Q: The target is an Rha family transcriptional regulator: MSTHLPSNDAILHPDYLVDMKYITTLTGMTDKWFYALIKREKFPRPIKFGRASRWRLKDIESWIETKTN

The starting nanobody, numbered sequentially along its chain, is: EVQLVESGGGLVQPGGSLRLSCAASGFTFSTAIMAWYRQAPGKGRELVAGIDSDGDIEYADSVKGRFTISRDNAKNTLYLQMNSLRPEDTAVYYCAALEFSSRGAHAEQHWGQGTLVTVSS

This is the structural model for those sequences.
Amino acid sequence: MSTHLPSNDAILHPDYLVDMKYITTLTGMTDKWFYALIKREKFPRPIKFGRASRWRLKDIESWIETKTN
Amino acid sequence: EVQLVESGGGLVQPGGSLRLSCAASGFTFSTAIMAWYRQAPGKGRELVAGIDSDGDIEYADSVKGRFTISRDNAKNTLYLQMNSLRPEDTAVYYCAALEFSSRGAHAEQHWGQGTLVTVSS
């Protein structure tokens, strides 16, 4: 899973799914950090596929925007 | 320009204590996620502790109960109080800031140059 943002010539679909490794690579924080935030409703809940957790890229982007204030 | 300058490292005996400081400038400290990472010789860099703008804290399992992270937004300074130090805590400790940008829904990481902590008898 790539951690870079798409170039100006490529746009990922907003429903493109990312995993926790993408998130931890992007931010440098641990999975425990994000699961604690989810429990406190401070990070988007994952879509569950058995034991796998996935997030829509649009939800990650929206969460990042809440941090720019 | 962003600057993160660590201090407080040194040589200490097992069981001893050190307090690290990180002076920050060039970004909005109060809204950034601040963290300490460490890198032992021949190993990858690992998260030691992180603290967000709301005061939510994460510790690596290996340091829980011994290390305390804190921030002083008035002084733009991040701290790490390290107690009950062990030889396996020997590493270069790095201050890090995770700054969020509305431009491109992006997160940027900033790093200090590190301060060496050696725990040896």

A: All structures and binding effects here are computed estimates, which only experiments could confirm.

Q: What comes of the first step, L98D with Q109S in the binder's CDR3?

A: Predicted binding is weaker, so the start remains the running best. Neither design is placed reliably on the target, so contacts cannot explain the loss.

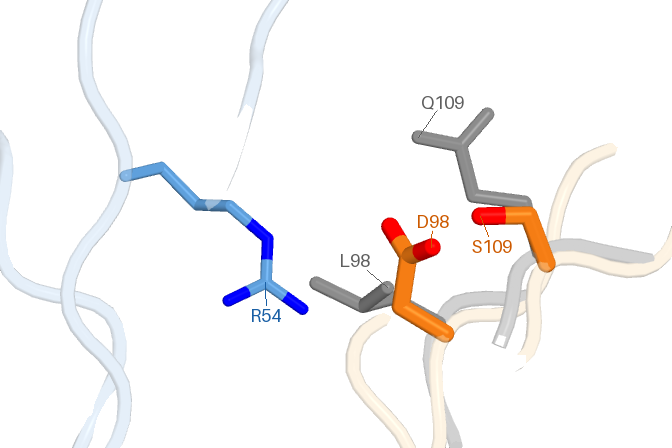
L98D and Q109S near target Arg54, with the old binder overlaid on the new pose, old side chains gray, new ones orange and target residues blue. Each close-up shows one of several predicted models, with close polar atoms joined by dashes; only those that persist from model to model count as bonds in the text.

Q: And D52L, in CDR2?

A: Computed binding goes down, and Asp52 stays. Its negative charge may be useful, but the binding geometry is uncertain with either residue.

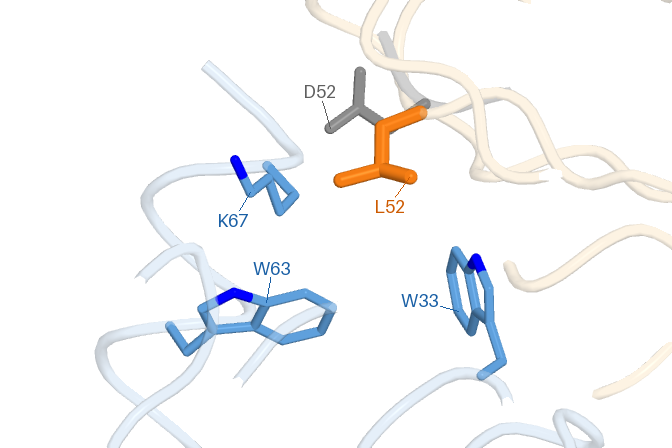
D52L near target Trp33, Trp63 and Lys67, with the old binder overlaid on the new pose.

Q: What does H106S do in CDR3?

A: Predicted binding is about the same, and the start is kept. Trading the ring for a small hydroxyl side chain leaves the interface unresolved.

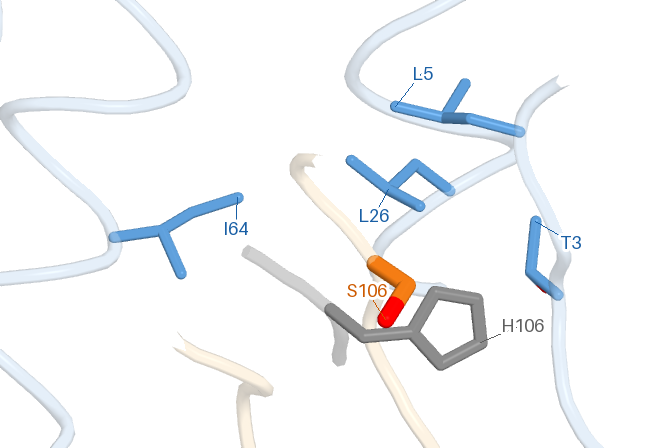
H106S with target Thr3, Leu5, Leu26 and Ile64.

Q: How about L98F and H106L together in CDR3?

A: They bring a predicted gain and make the new running best. A defined interface emerges: binder Phe98 rests against target Thr27 and Gly28, while binder Leu106 only grazes target Asn8, Tyr22 and Leu26. A flat ring may suit the backbone exposed at glycine, though neither substitution can be credited alone.

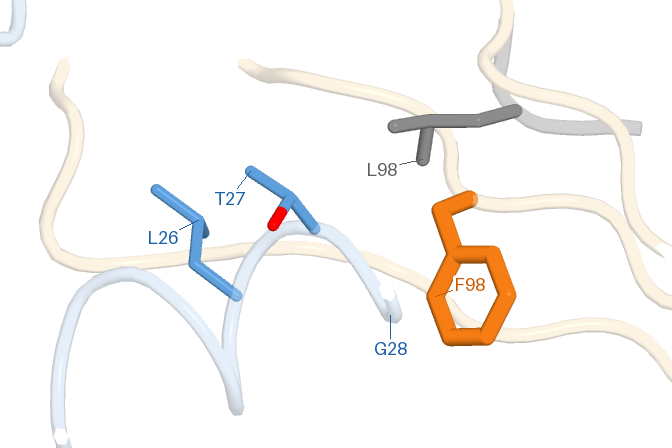
L98F with target Leu26, Thr27 and Gly28.

Q: Building on that, what follows from E58I in CDR2?

A: A large predicted loss. Binder Glu58 hydrogen-bonds to both the backbone and side chain of target Thr30, and lies against that residue and Trp33. Isoleucine's side chain cannot form those bonds, which may be why the binder has no reliable placement.

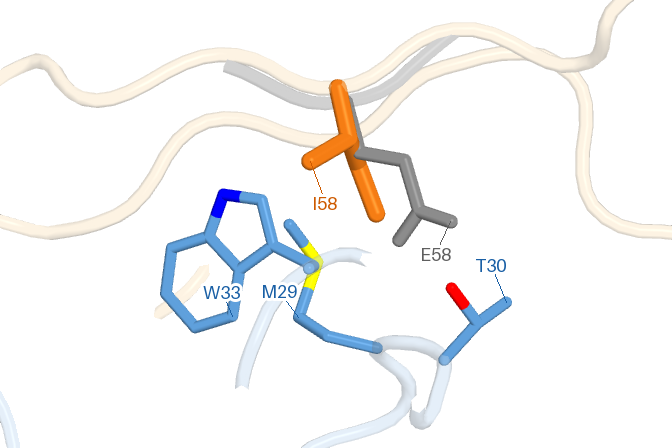
E58I overlaid on the earlier pose, with target Met29, Thr30 and Trp33.

Q: And G50S, also in CDR2?

A: The variant is far less likely to bind, by the model. Binder Gly50 just brushes target Met29, and with serine the interface becomes uncertain. There may be no room for a side chain.

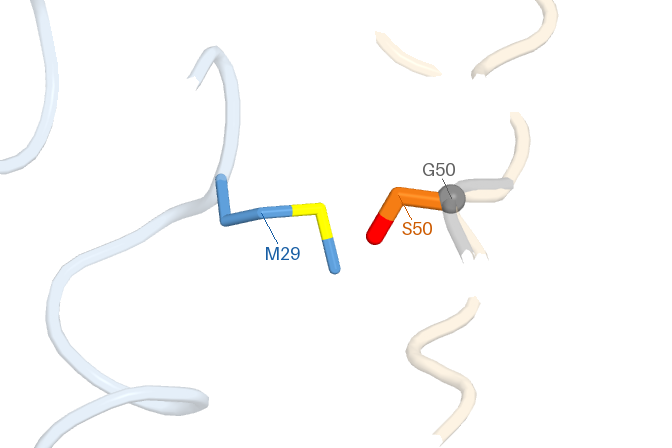
G50S overlaid on the earlier pose, with target Met29.

Q: What happens with F98H in CDR3?

A: It is predicted to destabilize the complex, so Phe98 stays. Histidine keeps the packing against target Thr27 and Gly28 and adds a hydrogen bond to the Thr27 backbone, while binder Phe100 gains contact with target Lys67. However, two hydrogen bonds disappear: binder Ser53 to the target's Lys67 backbone, and the binder's Ala105 backbone to target Tyr22. Those losses may outweigh the new bond.

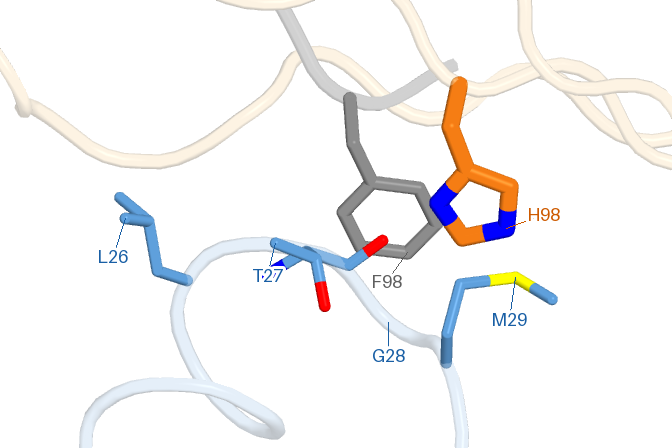
F98H with target Leu26, Thr27, Gly28 and Met29.

Q: How does D54I fare in CDR2?

A: Computed binding falls sharply. Binder Asp54 forms a salt bridge with target Lys67, whereas the isoleucine variant has no dependable pose. Losing the charge pair is a plausible cause.

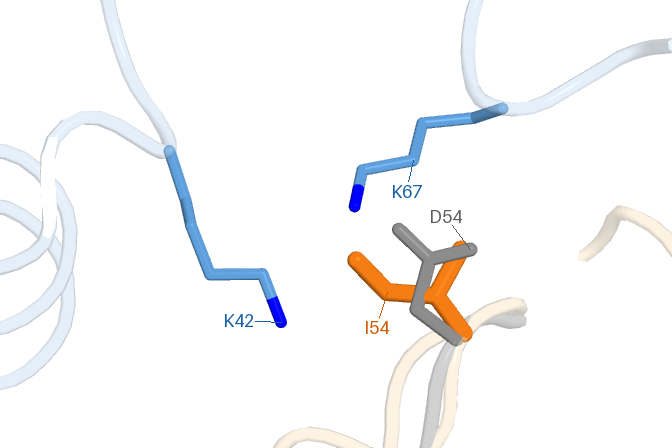
D54I overlaid on the earlier pose, with target Lys42 and Lys67.

Q: What about I57P in CDR2 with R103K in CDR3?

A: Predicted binding is much weaker. Binder Ile57 and Arg103 only skim target Trp33 and Glu61, respectively, yet the variant lacks a clear interface. Proline might distort the backbone, but this step cannot separate the two substitutions.

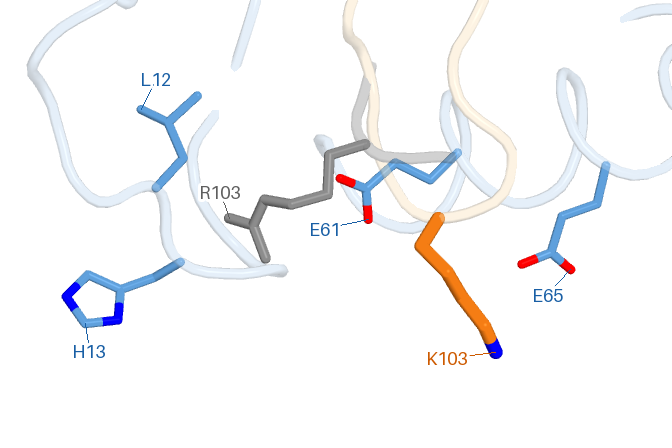
R103K overlaid on the earlier pose, with target Leu12, His13, Glu61 and Glu65.

Q: And R103D alone?

A: It is predicted to destabilize the complex greatly, leaving the pose uncertain. Aspartate reverses the charge near target Glu61, so repulsion could matter even where direct contact is light.

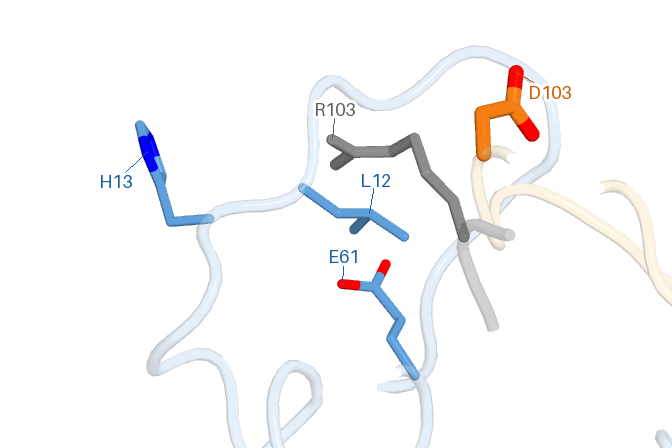
R103D overlaid on the earlier pose, with target Leu12, His13 and Glu61.

Q: What does I57V do by itself?

A: Computed binding goes down. Valine is only one carbon smaller, yet the binder's placement becomes doubtful. Isoleucine's faint contact with target Trp33 does not readily explain this.

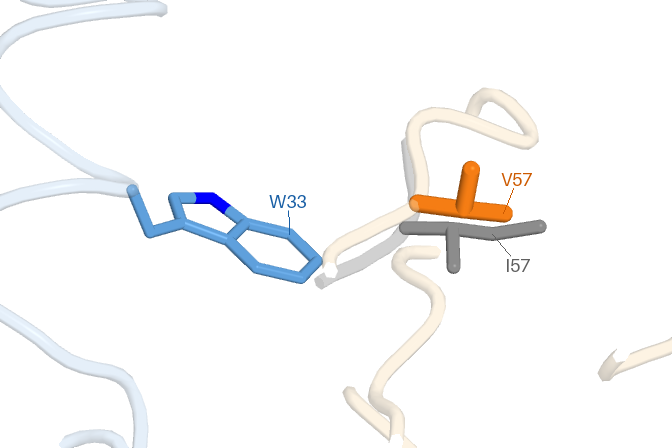
I57V with target Trp33.

Q: Suppose D54E in CDR2 is paired with F98Y in CDR3?

A: That gives a large predicted loss. Without a trustworthy pose, neither the salt bridge to target Lys67 nor the packing at target Thr27 and Gly28 is assured. The longer acid or the added hydroxyl may fit poorly; either or both could be responsible.

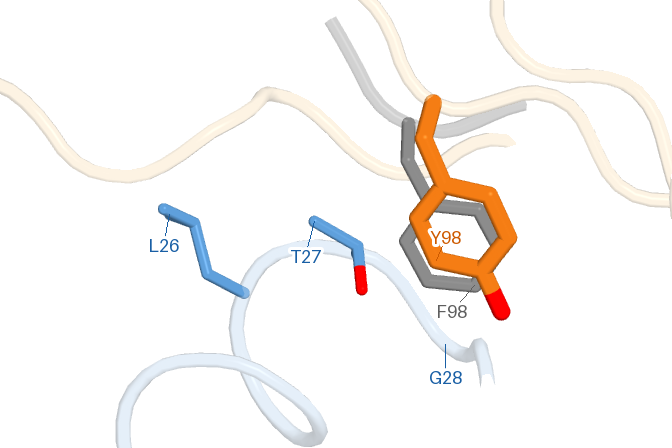
F98Y with target Leu26, Thr27 and Gly28.

Q: How does F100H turn out in CDR3?

A: By the model, binding is much less likely. Binder Phe100 sits against Leu26, Thr27 and Ile64 on the target's helices. Histidine yields no settled interface and is probably too polar for this largely nonpolar patch.

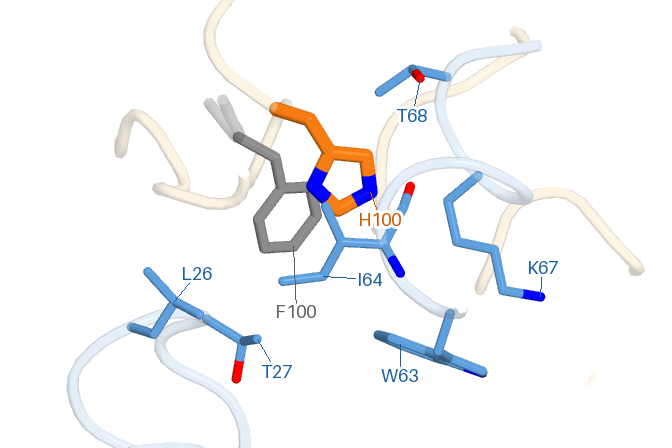
F100H with target Leu26, Thr27, Trp63 and Ile64.

Q: And next door, S101D?

A: Computed binding drops steeply. Binder Ser101 lightly touches target Ile64, while the aspartate variant cannot be placed with confidence. A charge may be costly beside that hydrophobic side chain.

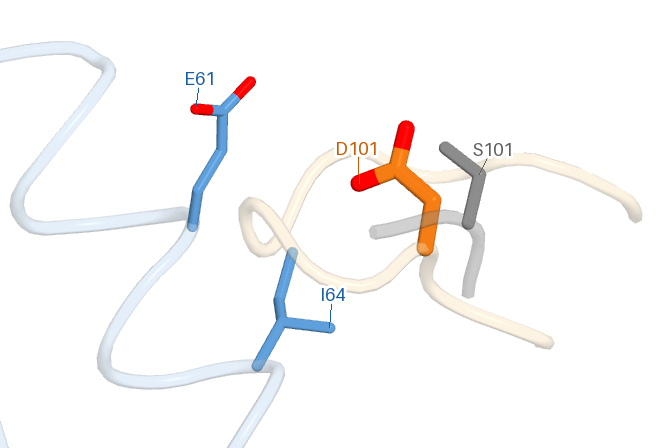
S101D overlaid on the earlier pose, with target Glu61 and Ile64.

Q: What comes of I33F in CDR1 with A105W in CDR3?

A: Predicted binding is far weaker. Binder Ile33 nestles against target Thr27 and Met29, and the binder's Ala105 backbone hydrogen-bonds to target Tyr22. With both enlarged, the pose is unresolved. Crowding is plausible, but cannot be pinned on either substitution.

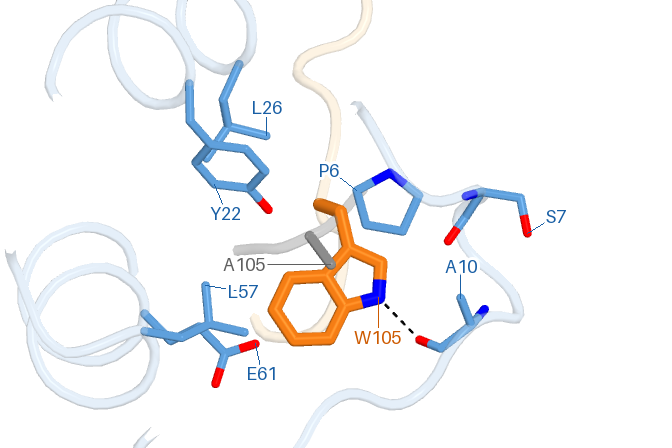
A105W with target Tyr22, Leu26, Leu57 and Glu61.

Q: Back in CDR2, what about E58L?

A: The predicted loss is large, with no reliable interface. Like isoleucine, leucine cannot replace glutamate's hydrogen bonds to target Thr30, suggesting that hydrophobic packing alone is not enough here.

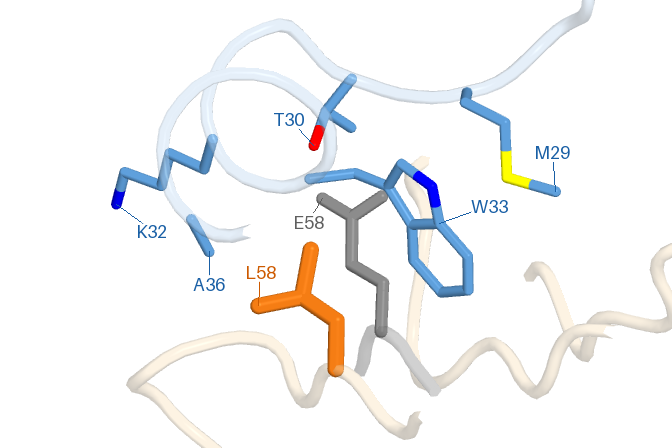
E58L with target Met29, Thr30, Lys32 and Trp33.

Q: And D56E in the same loop?

A: It is predicted to stabilize the complex and joins L98F and H106L in the running best. Like aspartate, glutamate forms salt bridges with target Arg40 and Lys42 and leans on Trp33, though it gives up contact with target Leu37. Its longer reach may let the charges pair more comfortably.

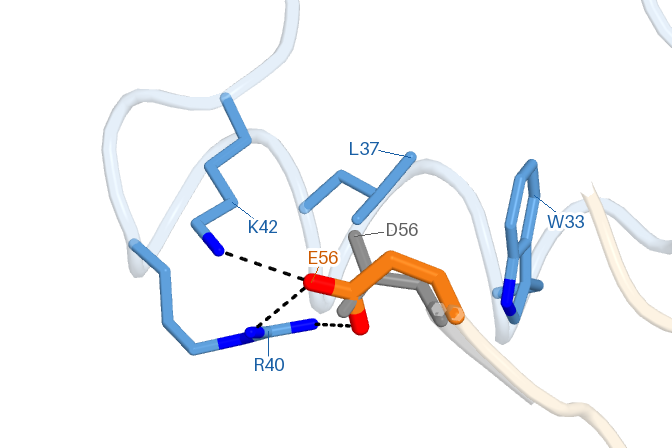
D56E with target Trp33, Leu37, Arg40 and Lys42.

Q: What does F100L do in CDR3?

A: Predicted binding is much stronger, and the substitution is kept. Phenylalanine contacts target Leu26, Thr27, Ile64 and Thr68, while leucine retains only Leu26 and Ile64. Elsewhere, the binder's Ile57 backbone gains a hydrogen bond to target Trp33, and binder Ser102 settles against target Ile64 and Glu65. A smaller side chain that stays hydrophobic, unlike histidine, may let the whole binder seat better.

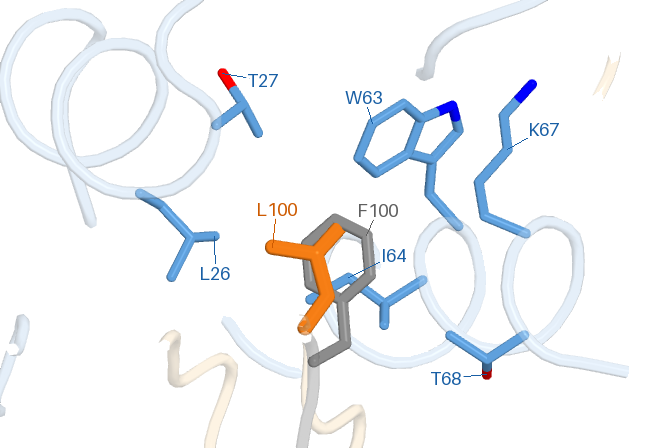
F100L with target Leu26, Thr27, Ile64 and Thr68.

Q: Which design is best overall?

A: The one carrying D56E, L98F, F100L and H106L. It has a confidently modelled interface and much stronger predicted binding than the start.

Its sequence is: EVQLVESGGGLVQPGGSLRLSCAASGFTFSTAIMAWYRQAPGKGRELVAGIDSDGEIEYADSVKGRFTISRDNAKNTLYLQMNSLRPEDTAVYYCAAFELSSRGALAEQHWGQGTLVTVSS

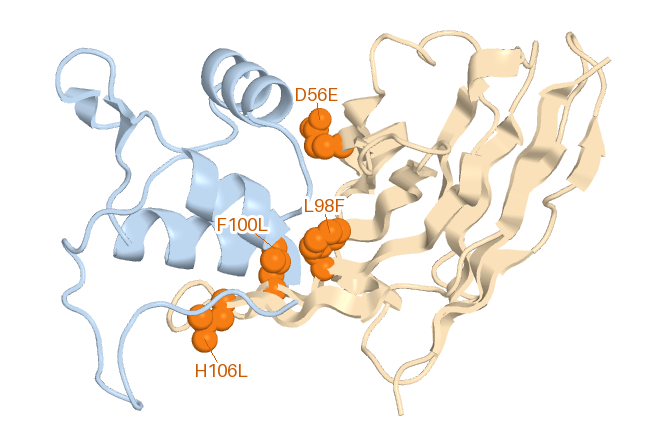
The whole final complex, with the target pale blue, the binder pale orange and side chains that differ from the start as orange spheres.

Q: What does this target want from a binder?

A: The predictions favor an acidic CDR2. Binder Asp52 and Asp54 pair with target Lys67, binder Glu56 with target Arg40 and Lys42, and binder Glu58 hydrogen-bonds to target Thr30. Several of these also pack around target Trp33.

They also favor well-sized hydrophobic side chains: binder Phe98 over target Thr27 and Gly28, binder Leu100 against target Leu26 and Ile64, and binder Ile33 beside target Thr27 and Met29.

In the binder, they disfavor hydrophobic replacements at 52, 54 and 58, histidine at 98 or 100, aspartate at 101 or 103, serine at 50 and valine at 57. Bulky rings at 33 and 105 also look unfavorable, though that evidence comes only from the pair.